Interviewer: The target is a bacterial OmpR/PhoB-type domain-containing protein: MGKLLLLTLNEQEENAIDKIISALADYIELETVQVVPASVLSFPGLEIKQNQRKVFQDGKEINLTRLEYNTLVLLASNPGIVFTQTQIFEAVWNMDSDSCHSSVVNVIYNLRKKIEPNSKNPTYIKTVLGVGYKFDI

The starting antibody Fv, numbered sequentially along each chain, is: VH: QITLKESGPTLVKPTQTLTLTCTFSGFSFTTSDIYISWIRQPPGKALEWLALIYYNDVKLNNPSLKSRLTVTKDTSKNQVVLTMTNMDPVDTATYYCARGEGDHGFGYWGQGTLVTVSS VL: DIQMTQSPSSLSTSVGDRVTITCRASQGILEYLAWYQQKPGKAPKLLIYEADTLESGVASRFSGSGSGTDFTFTISSLQPEDVATYFCQQYREIPLTFGQGTKLEIK

In silico complex, binder last:
């Protein structure tokens, strides 16, 4: 069973990443995950201002629930990385006392309805059937 | 133009191993949201999903058959291969390969190949 | 495993009639349901995905609706070329599962 480790590091702590990866290398296959400490994540048609917790689709602000926002930021901060439902749940649901009432599949469904130009043919959040979800433009 | 075609034996004896090859063209099998799947249909019965494979060798098998199924690929030949052990007459079916993508369903199917299992 | 149950199992009706086929999932699948048409001796053809979205190149007389556990497939005006077996399929979770099919014939 896989586990997800997420770290938020400032500039003084960035050197710890290499030591952490080296300590884990004998036990697991790692994908290198770059944590972008930017206040803004920008993609064609989608902008996320993390300091303000605001999301814009084609310049228009859209309202997300806490689970939807945190899921979006998890995926969009790690483009191309496939997260399983369990990984998304562990990373996002532990941040919200109300999380026990919504499934990852439901959150992804509702998130797509809000951020995708066509939720039936998504361009940001893609399903990897039987595995999980990724952000991939 | 996306195409898929199944090939392999049409008659197999009980206990033998079936090997079917899906040869495909018209798309790049290099993205993580496209999968090639094997699906079978016994005569007059419902379709049954068998397995799927991604370009990076992630594989999913139907749990009811998983010990009998192996799916492999050869991307240089545009091929996906199904191996199914210990064939039985109840495994007589038309075997399809199909291409799926994300939440779109199976948009592209091969013509199918009938495999009969009898002595 | 999510079981898919279709109704009716067979249907005989006239050209120009409205046809309705239902599909019920044993547990909620949101809108992750597809409809296929299969003519004798042919591979299935995708008609509708995500419960209500028409596949490119599919005639507009075909439609789908529903969410959760109860889904409906409709042919607004039956044409002779629509004689086939129709299947629903869920793809909310593995294993992927199909309905048993509805055989559509013309009187």
């Amino acid at each position: 069973m896989g586990k997800l480790l997420l770290l938020t590091l400032n500039e003084q702590e960035e050197n710890a990443i290499d030591k952490i990866i080296s300590a884990l290398a004998d036990y697991i296959e790692l994908e290198t995950v770059q944590v972008v400490p930017a206040s803004v994540l920008s993609f064609p048609g989608l902008e996320i201002k993390q300091n303000q917790r605001k999301v814009f689709q084609d310049g228009k602000e859209i309202n997300l629930t806490r689970l939807e926002y945190n899921t979006l930021v998890l995926l969009a901060s790690n483009p191309g990385i496939v997260f399983t439902q369990t990984q998304i749940f562990e990373a996002v649901w532990n941040m919200d006392s109300d999380s026990c009432h919504s499934s990852v599949v439901n959150v992804i469904y509702n998130l797509r309805k809000k951020i995708e130009p066509n939720s039936k043919n998504p361009t940001y959040i893609k399903t990897v059937l039987g595995v999980g979800y990724k952000f991939d433009i | 133009q996306i195409t898929l075609k199944e090939s392999g034996p049409t008659l197999v004896k009980p206990t033998q191993t079936l090997t079917l090859t899906c040869t495909f063209s018209g798309f790049s099998f290099t993205t993580s949201d496209i999968y090639i799947s094997w699906i079978r249909q016994p005569p007059g019965k419902a379709l049954e999903w068998l397995a799927l494979i991604y370009y990076n060798d992630v594989k999913l098998n139907n749990p009811s058959l998983k010990s009998r199924l192996t799916v492999t690929k050869d991307t240089s030949k545009n091929q996906v291969v199904l191996t199914m052990t210990n064939m039985d007459p109840v495994d007589t079916a038309t075997y399809y390969c199909a291409r799926g993508e994300g939440d779109h369903g199976f948009g592209y199917w091969g013509q199918g190949t009938l495999v009969t299992v009898s002595s | 495993d999510i079981q898919m149950t279709q109704s009716p199992s067979s249907l005989s009706t006239s050209v120009g009639d409205r046809v309705t086929i239902t599909c019920r999932a044993s547990q909620g699948i949101l809108e992750y349901l597809a409809w296929y048409q299969q003519k004798p001796g042919k591979a299935p053809k995708l008609l509708i995905y995500e419960a209500d979205t028409l596949e490119s190149g599919v005639a507009s007389r075909f439609s789908g609706s529903g969410s959760g556990t109860d889904f409906t497939f409709t042919i607004s005006s039956l044409q002779p070329e629509d004689v086939a077996t129709y299947f629903c399929q869920q793809y909310r979770e593995i294993p992927l599962t199909f309905g048993q099919g509805t055989k559509l014939e013309i009187k």

Designer: All structures and outcomes here come from computed predictions, not measurements.

Interviewer: Is predicted binding stronger or weaker with heavy-chain Leu60Phe?

Designer: Weaker. This CDR-H2 leucine rests against Gly130 in a target loop. The phenylalanine variant has no reliable modelled placement, so the cause is unclear. The starting design remains our reference, the best so far.

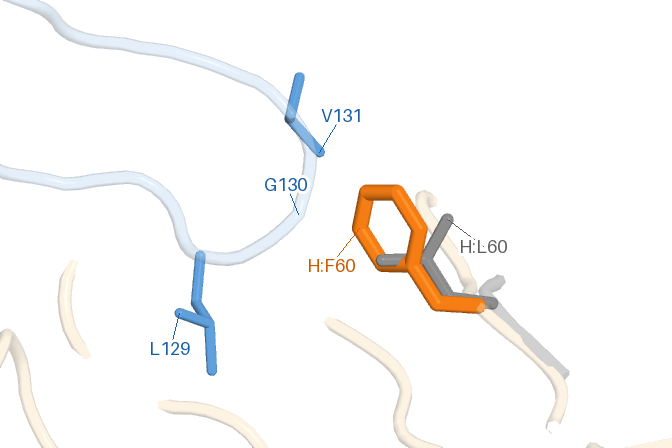
Heavy-chain Leu60Phe is overlaid on the reference pose, with the old side chain gray, the new one orange, and target Leu129, Gly130 and Val131 blue. These views use one predicted model apiece and draw its polar contacts as dashes; the text follows the consensus of the predictions, so the two can differ.

Interviewer: Would light-chain Glu31Ala be preferred over the reference?

Designer: No, the reference is predicted to bind far better. Its CDR-L1 glutamate lies against target Tyr109, hydrogen-bonds to it and forms a salt bridge with target Lys120. The variant's pose is uncertain, but alanine's methyl group can supply neither polar interaction, which probably explains the loss.

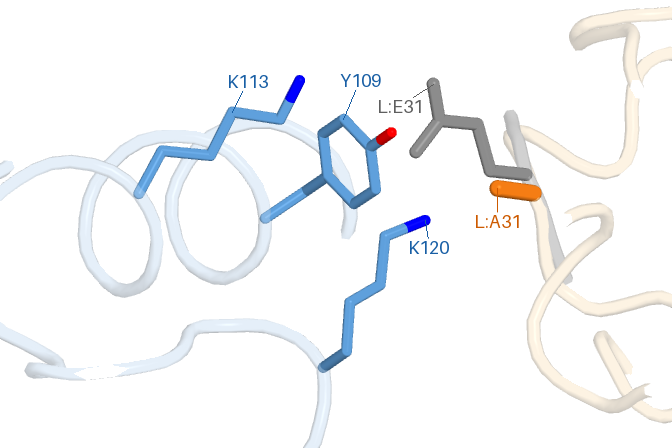
Light-chain Glu31Ala is shown with target Tyr109, Lys113 and Lys120.

Interviewer: Does light-chain Tyr32His + Thr53Ser damage the interface?

Designer: Yes, predicted binding suffers greatly. Tyr32 grazes the target's helical residues Val105, Tyr109 and Arg112, while Thr53 leans on target Lys120. Both side chains shrink, but with simultaneous mutations and no dependable pose, neither can be singled out.

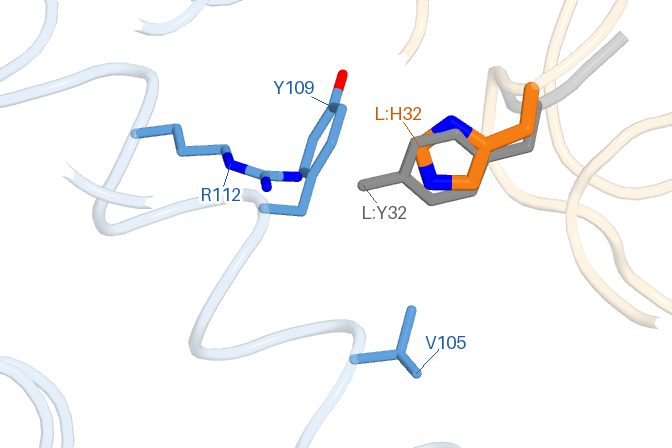
Light-chain Tyr32His is shown with target Val105, Tyr109 and Arg112.

Interviewer: Is the effect of heavy-chain Gly102Tyr on predicted affinity positive, negative or null?

Designer: Strongly negative. This CDR-H3 glycine just brushes target Thr127 and Leu129, and the variant cannot be placed confidently. A bulky ring may crowd the site or distort the binder's loop.

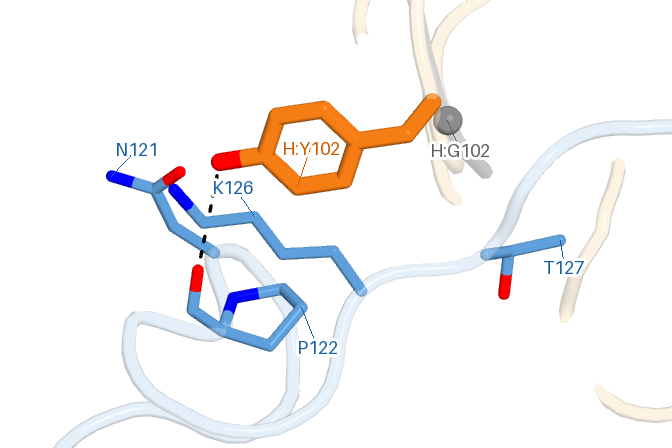
Heavy-chain Gly102Tyr is shown with target Asn121, Pro122, Lys126 and Thr127.

Interviewer: Tell me what heavy-chain Ser32Ile + light-chain Glu31Trp does to computed affinity.

Designer: It lowers it sharply. The serine hydrogen-bonds to target Lys134, and the glutamate engages target Tyr109 and Lys120. Isoleucine lacks the hydroxyl and tryptophan the charge, so either could be responsible. No trustworthy pose emerges.

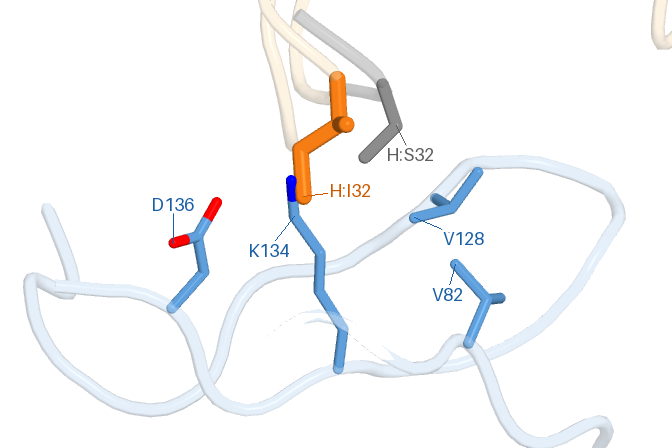
Heavy-chain Ser32Ile is overlaid on the reference pose near target Val82, Val128, Lys134 and Asp136.

Interviewer: Will the target be bound less tightly after light-chain Asp52Lys?

Designer: Yes, far less tightly in the prediction. The CDR-L2 aspartate forms a salt bridge with target Lys120. The new contacts are unresolved, but reversing the charge plausibly turns attraction into repulsion.

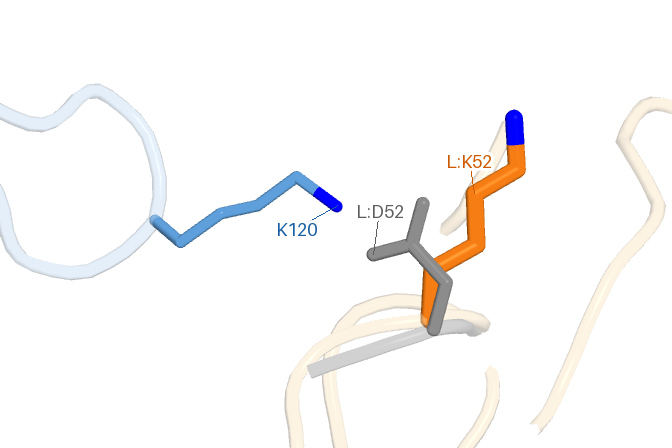
Light-chain Asp52Lys is overlaid on the reference pose beside target Lys120.

Interviewer: And light-chain Asp52Trp: stronger or weaker?

Designer: Predicted binding is much weaker, with no settled pose. Tryptophan is uncharged, so repulsion is not needed for a setback here. Losing the salt bridge to target Lys120 probably matters, and bulk may add to the cost.

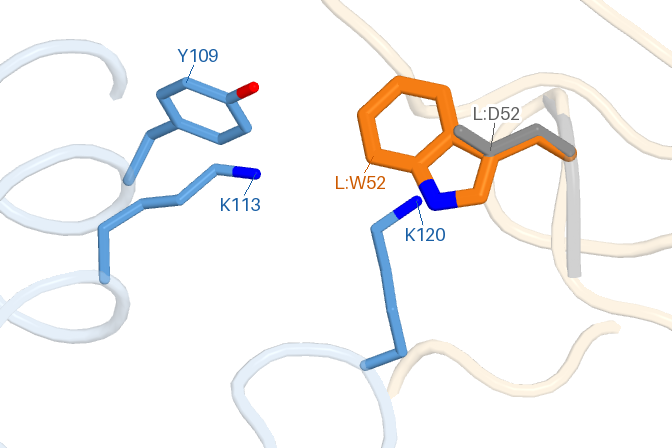
Light-chain Asp52Trp is overlaid on the reference pose near target Tyr109, Lys113 and Lys120.

Interviewer: Would heavy-chain Tyr54Glu engage the target better than the reference?

Designer: No, the reference is expected to bind far better. This CDR-H2 tyrosine covers target Val128 and hydrogen-bonds to the backbone of target Leu129. The variant's placement is doubtful, but a charged carboxylate seems a poor substitute for a ring on this nonpolar patch.

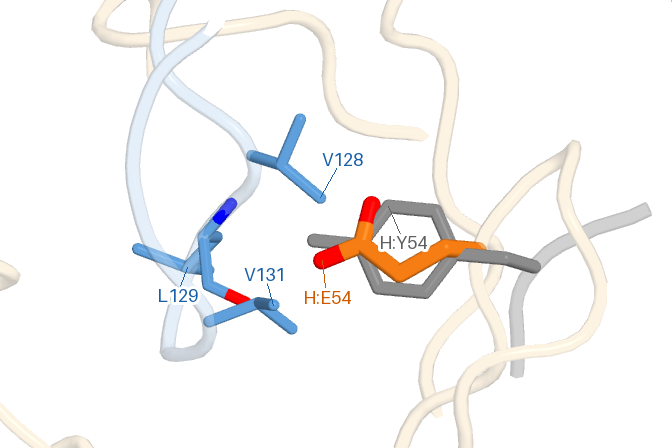
Heavy-chain Tyr54Glu is shown with target Val128, Leu129 and Val131.

Interviewer: Does light-chain Thr53Ala harm the interface?

Designer: No, predicted binding benefits, and this becomes the reference. Alanine sits against target Lys120 as threonine does, while light-chain Ile94 eases away from target Gly130. A methyl group appears sufficient beside the lysine, though the contacts don't explain the gain.

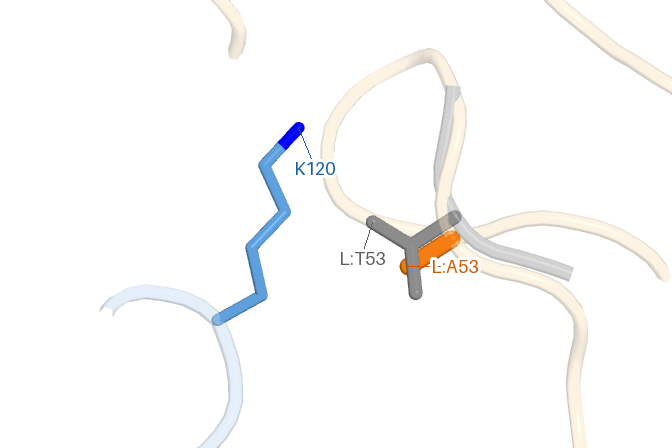
Light-chain Thr53Ala is shown with target Lys120.

Interviewer: Is heavy-chain Leu60Phe + light-chain Ile94Leu positive, negative or null for modelled affinity?

Designer: Positive, and both mutations join the reference. Phenylalanine reaches target Val131 as well as Gly130. In CDR-L3, where isoleucine only skims target Gly130, leucine settles against both it and Leu129. Elsewhere, heavy-chain Ser32 meets target Val128, and heavy-chain Asp33 gains a salt bridge with target Lys134, although it also nears the like-charged target Asp136.

Fuller coverage of the nonpolar loop may explain the improvement, but neither mutation earns individual credit. Leu60Phe alone is unfavorable in the starting design, so context appears to matter.

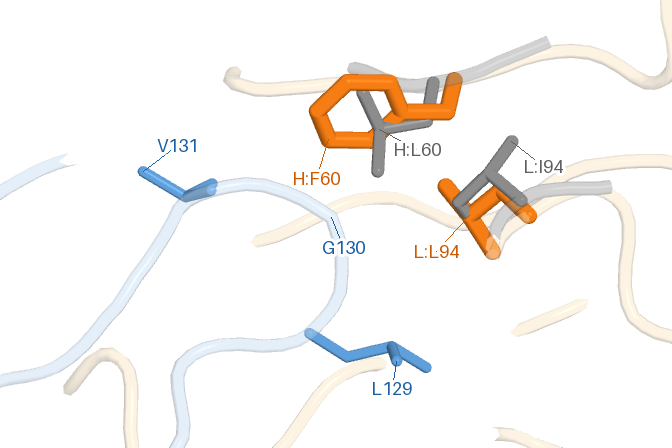
Heavy-chain Leu60Phe + light-chain Ile94Leu is shown with target Leu129, Gly130 and Val131.

Interviewer: What does light-chain Tyr91Met do to predicted affinity?

Designer: It raises it, and the mutation is carried forward. Either residue makes only glancing contact with target Leu129, but light-chain Tyr32 now rests against target Tyr109. The flexible methionine may help indirectly by letting its neighbors settle.

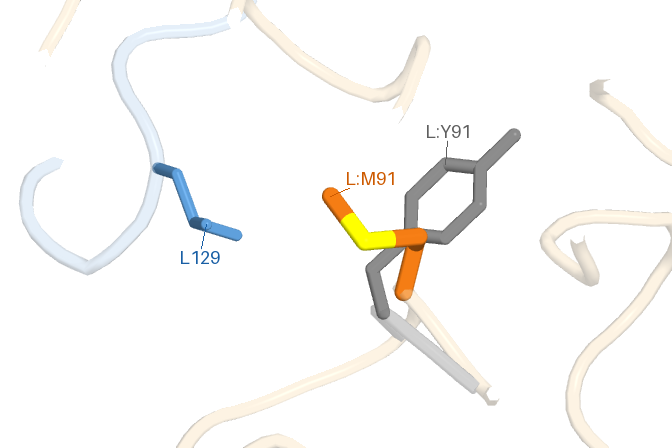
Light-chain Tyr91Met is shown with target Leu129.

Interviewer: Will light-chain Asp52Gln loosen the hold on the target?

Designer: Yes, modelled binding is less tight. Glutamine still touches target Lys120, but its neutral amide cannot keep aspartate's salt bridge. Together with the lysine and tryptophan trials, this suggests that the negative charge matters.

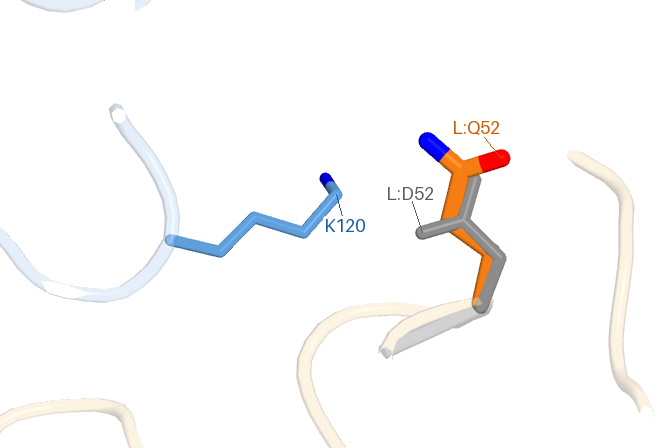
Light-chain Asp52Gln is shown with target Lys120.

Interviewer: Which word fits binding with heavy-chain Tyr35Leu, stronger or weaker?

Designer: Neither; it is predicted to be about equal, so the reference keeps tyrosine. Both side chains nestle against target Leu129, suggesting that this CDR-H1 position can provide nonpolar contact without an aromatic ring.

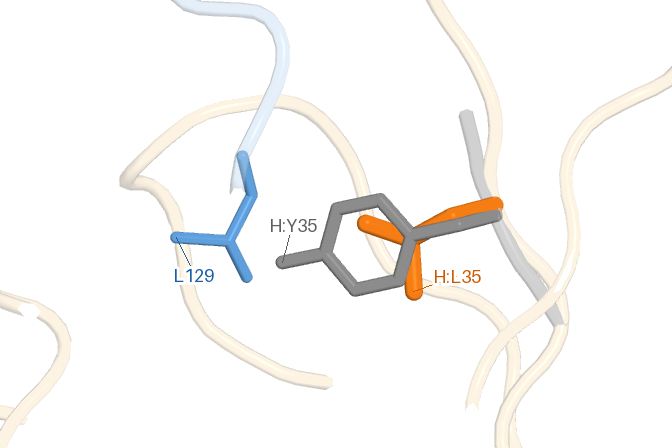
Heavy-chain Tyr35Leu is shown with target Leu129.

Interviewer: Would heavy-chain Gly102Val be preferred over the reference?

Designer: No, the reference binds far better in the prediction. Valine makes fuller contact with target Thr127 than glycine, and heavy-chain Asp33 gains a salt bridge to target Lys126. However, heavy-chain Asp103 loses its packing against target Thr127, as does light-chain Tyr32 against target Tyr109. As with tyrosine here, adding a side chain may disturb the surrounding fit.

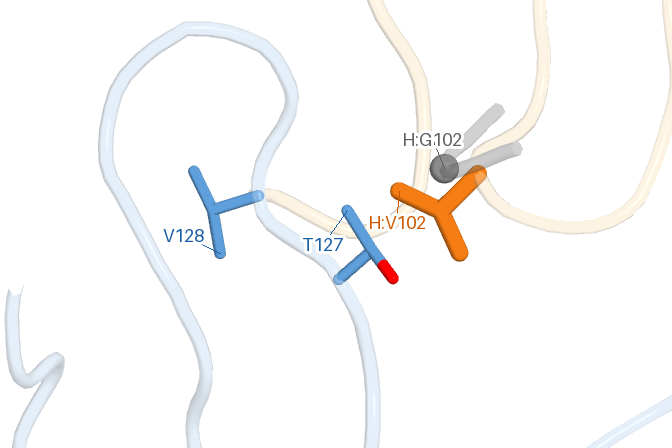
Heavy-chain Gly102Val is shown with target Thr127 and Val128.

Interviewer: Does light-chain Leu30Phe + Asp52Asn damage the interface?

Designer: Yes, computed binding suffers badly. Phenylalanine retains leucine's contacts with target Val105, Asn106 and Tyr109. Asparagine trades the salt bridge to target Lys120 for a hydrogen bond, and light-chain Glu31 loses the reference's salt bridge to target Lys113. Poorer charge pairing is a plausible cause, but this trial cannot separate the mutations.

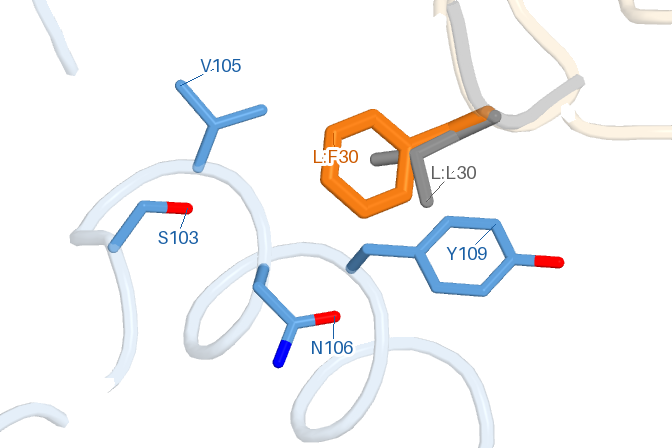
Light-chain Leu30Phe is shown with target Ser103, Val105, Asn106 and Tyr109.

Interviewer: Is the predicted effect of heavy-chain Phe60Ile positive, negative or null?

Designer: Essentially null, so phenylalanine stays. Isoleucine keeps the contact with target Gly130 but no longer reaches Val131, which suggests that the ring's extra reach is dispensable.

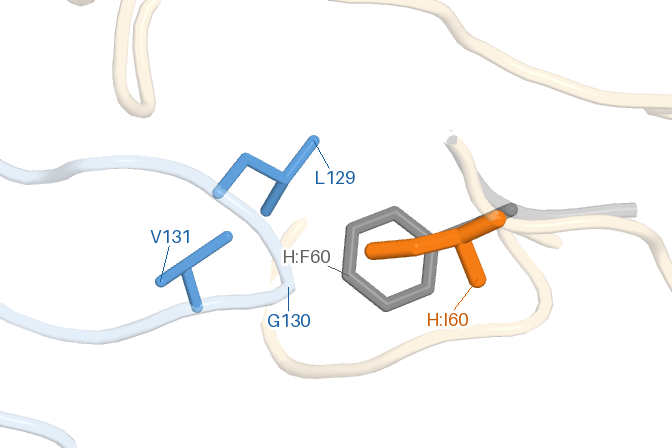
Heavy-chain Phe60Ile is shown with target Leu129, Gly130 and Val131.

Interviewer: Tell me what light-chain Tyr32Met does to expected affinity.

Designer: It leaves it about unchanged, and the reference stands. Tyrosine lies against target Tyr109, whereas methionine merely brushes target Val105. That ring contact therefore seems optional, which cautions against crediting it for the Tyr91Met gain.

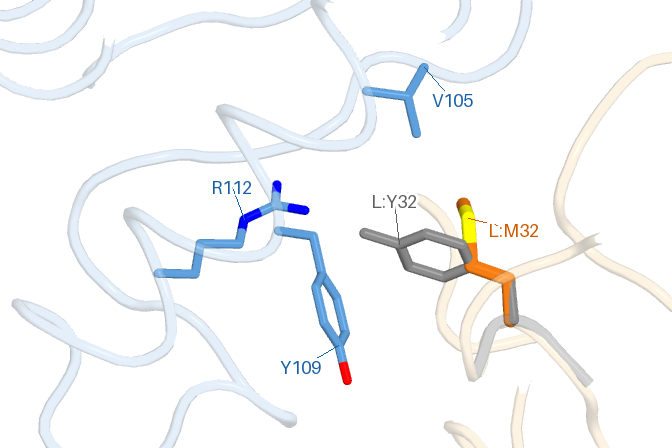
Light-chain Tyr32Met is shown with target Val105, Tyr109 and Arg112.

Interviewer: Which design ranks best overall?

Designer: The one carrying heavy-chain Leu60Phe and light-chain Thr53Ala + Tyr91Met + Ile94Leu. It has a confidently modelled interface and is predicted to bind far better than the start. Its sequence is: VH: QITLKESGPTLVKPTQTLTLTCTFSGFSFTTSDIYISWIRQPPGKALEWLALIYYNDVKFNNPSLKSRLTVTKDTSKNQVVLTMTNMDPVDTATYYCARGEGDHGFGYWGQGTLVTVSS VL: DIQMTQSPSSLSTSVGDRVTITCRASQGILEYLAWYQQKPGKAPKLLIYEADALESGVASRFSGSGSGTDFTFTISSLQPEDVATYFCQQMRELPLTFGQGTKLEIK

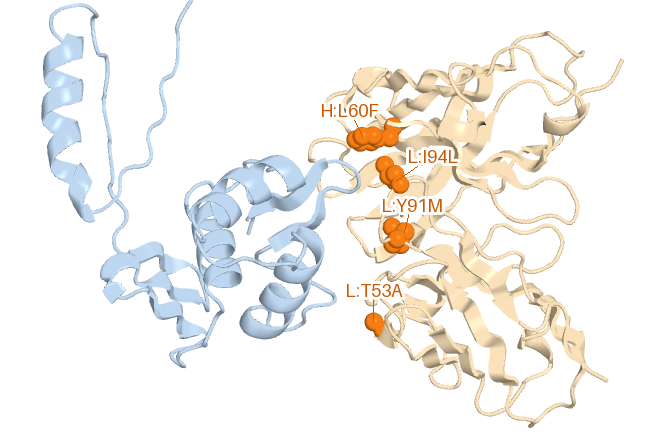
The whole final complex shows the target in pale blue, the binder in pale orange and the side chains that differ from the start as orange spheres.

Interviewer: What does this target want from a binder?

Designer: The predictions favor acidic side chains facing its basic ones: light-chain Glu31 toward target Lys113 and Lys120, and light-chain Asp52 toward target Lys120. Heavy-chain Asp103 and Asp33 also pair with target Arg112 and Lys134, respectively, though no trial changes them.

Along target Val128 to Val131, they favor nonpolar coverage from heavy-chain Tyr54, with its backbone hydrogen bond, and light-chain Leu94 and Leu96. In that setting, heavy-chain position 35 accepts tyrosine or leucine, and position 60 phenylalanine or isoleucine. On the light chain, they prefer small alanine at 53 and flexible methionine at 91.

They argue against removing the light-chain acids at 31 and 52, placing an acid at heavy-chain 54, or adding bulk at heavy-chain Gly102, even when that creates new contacts.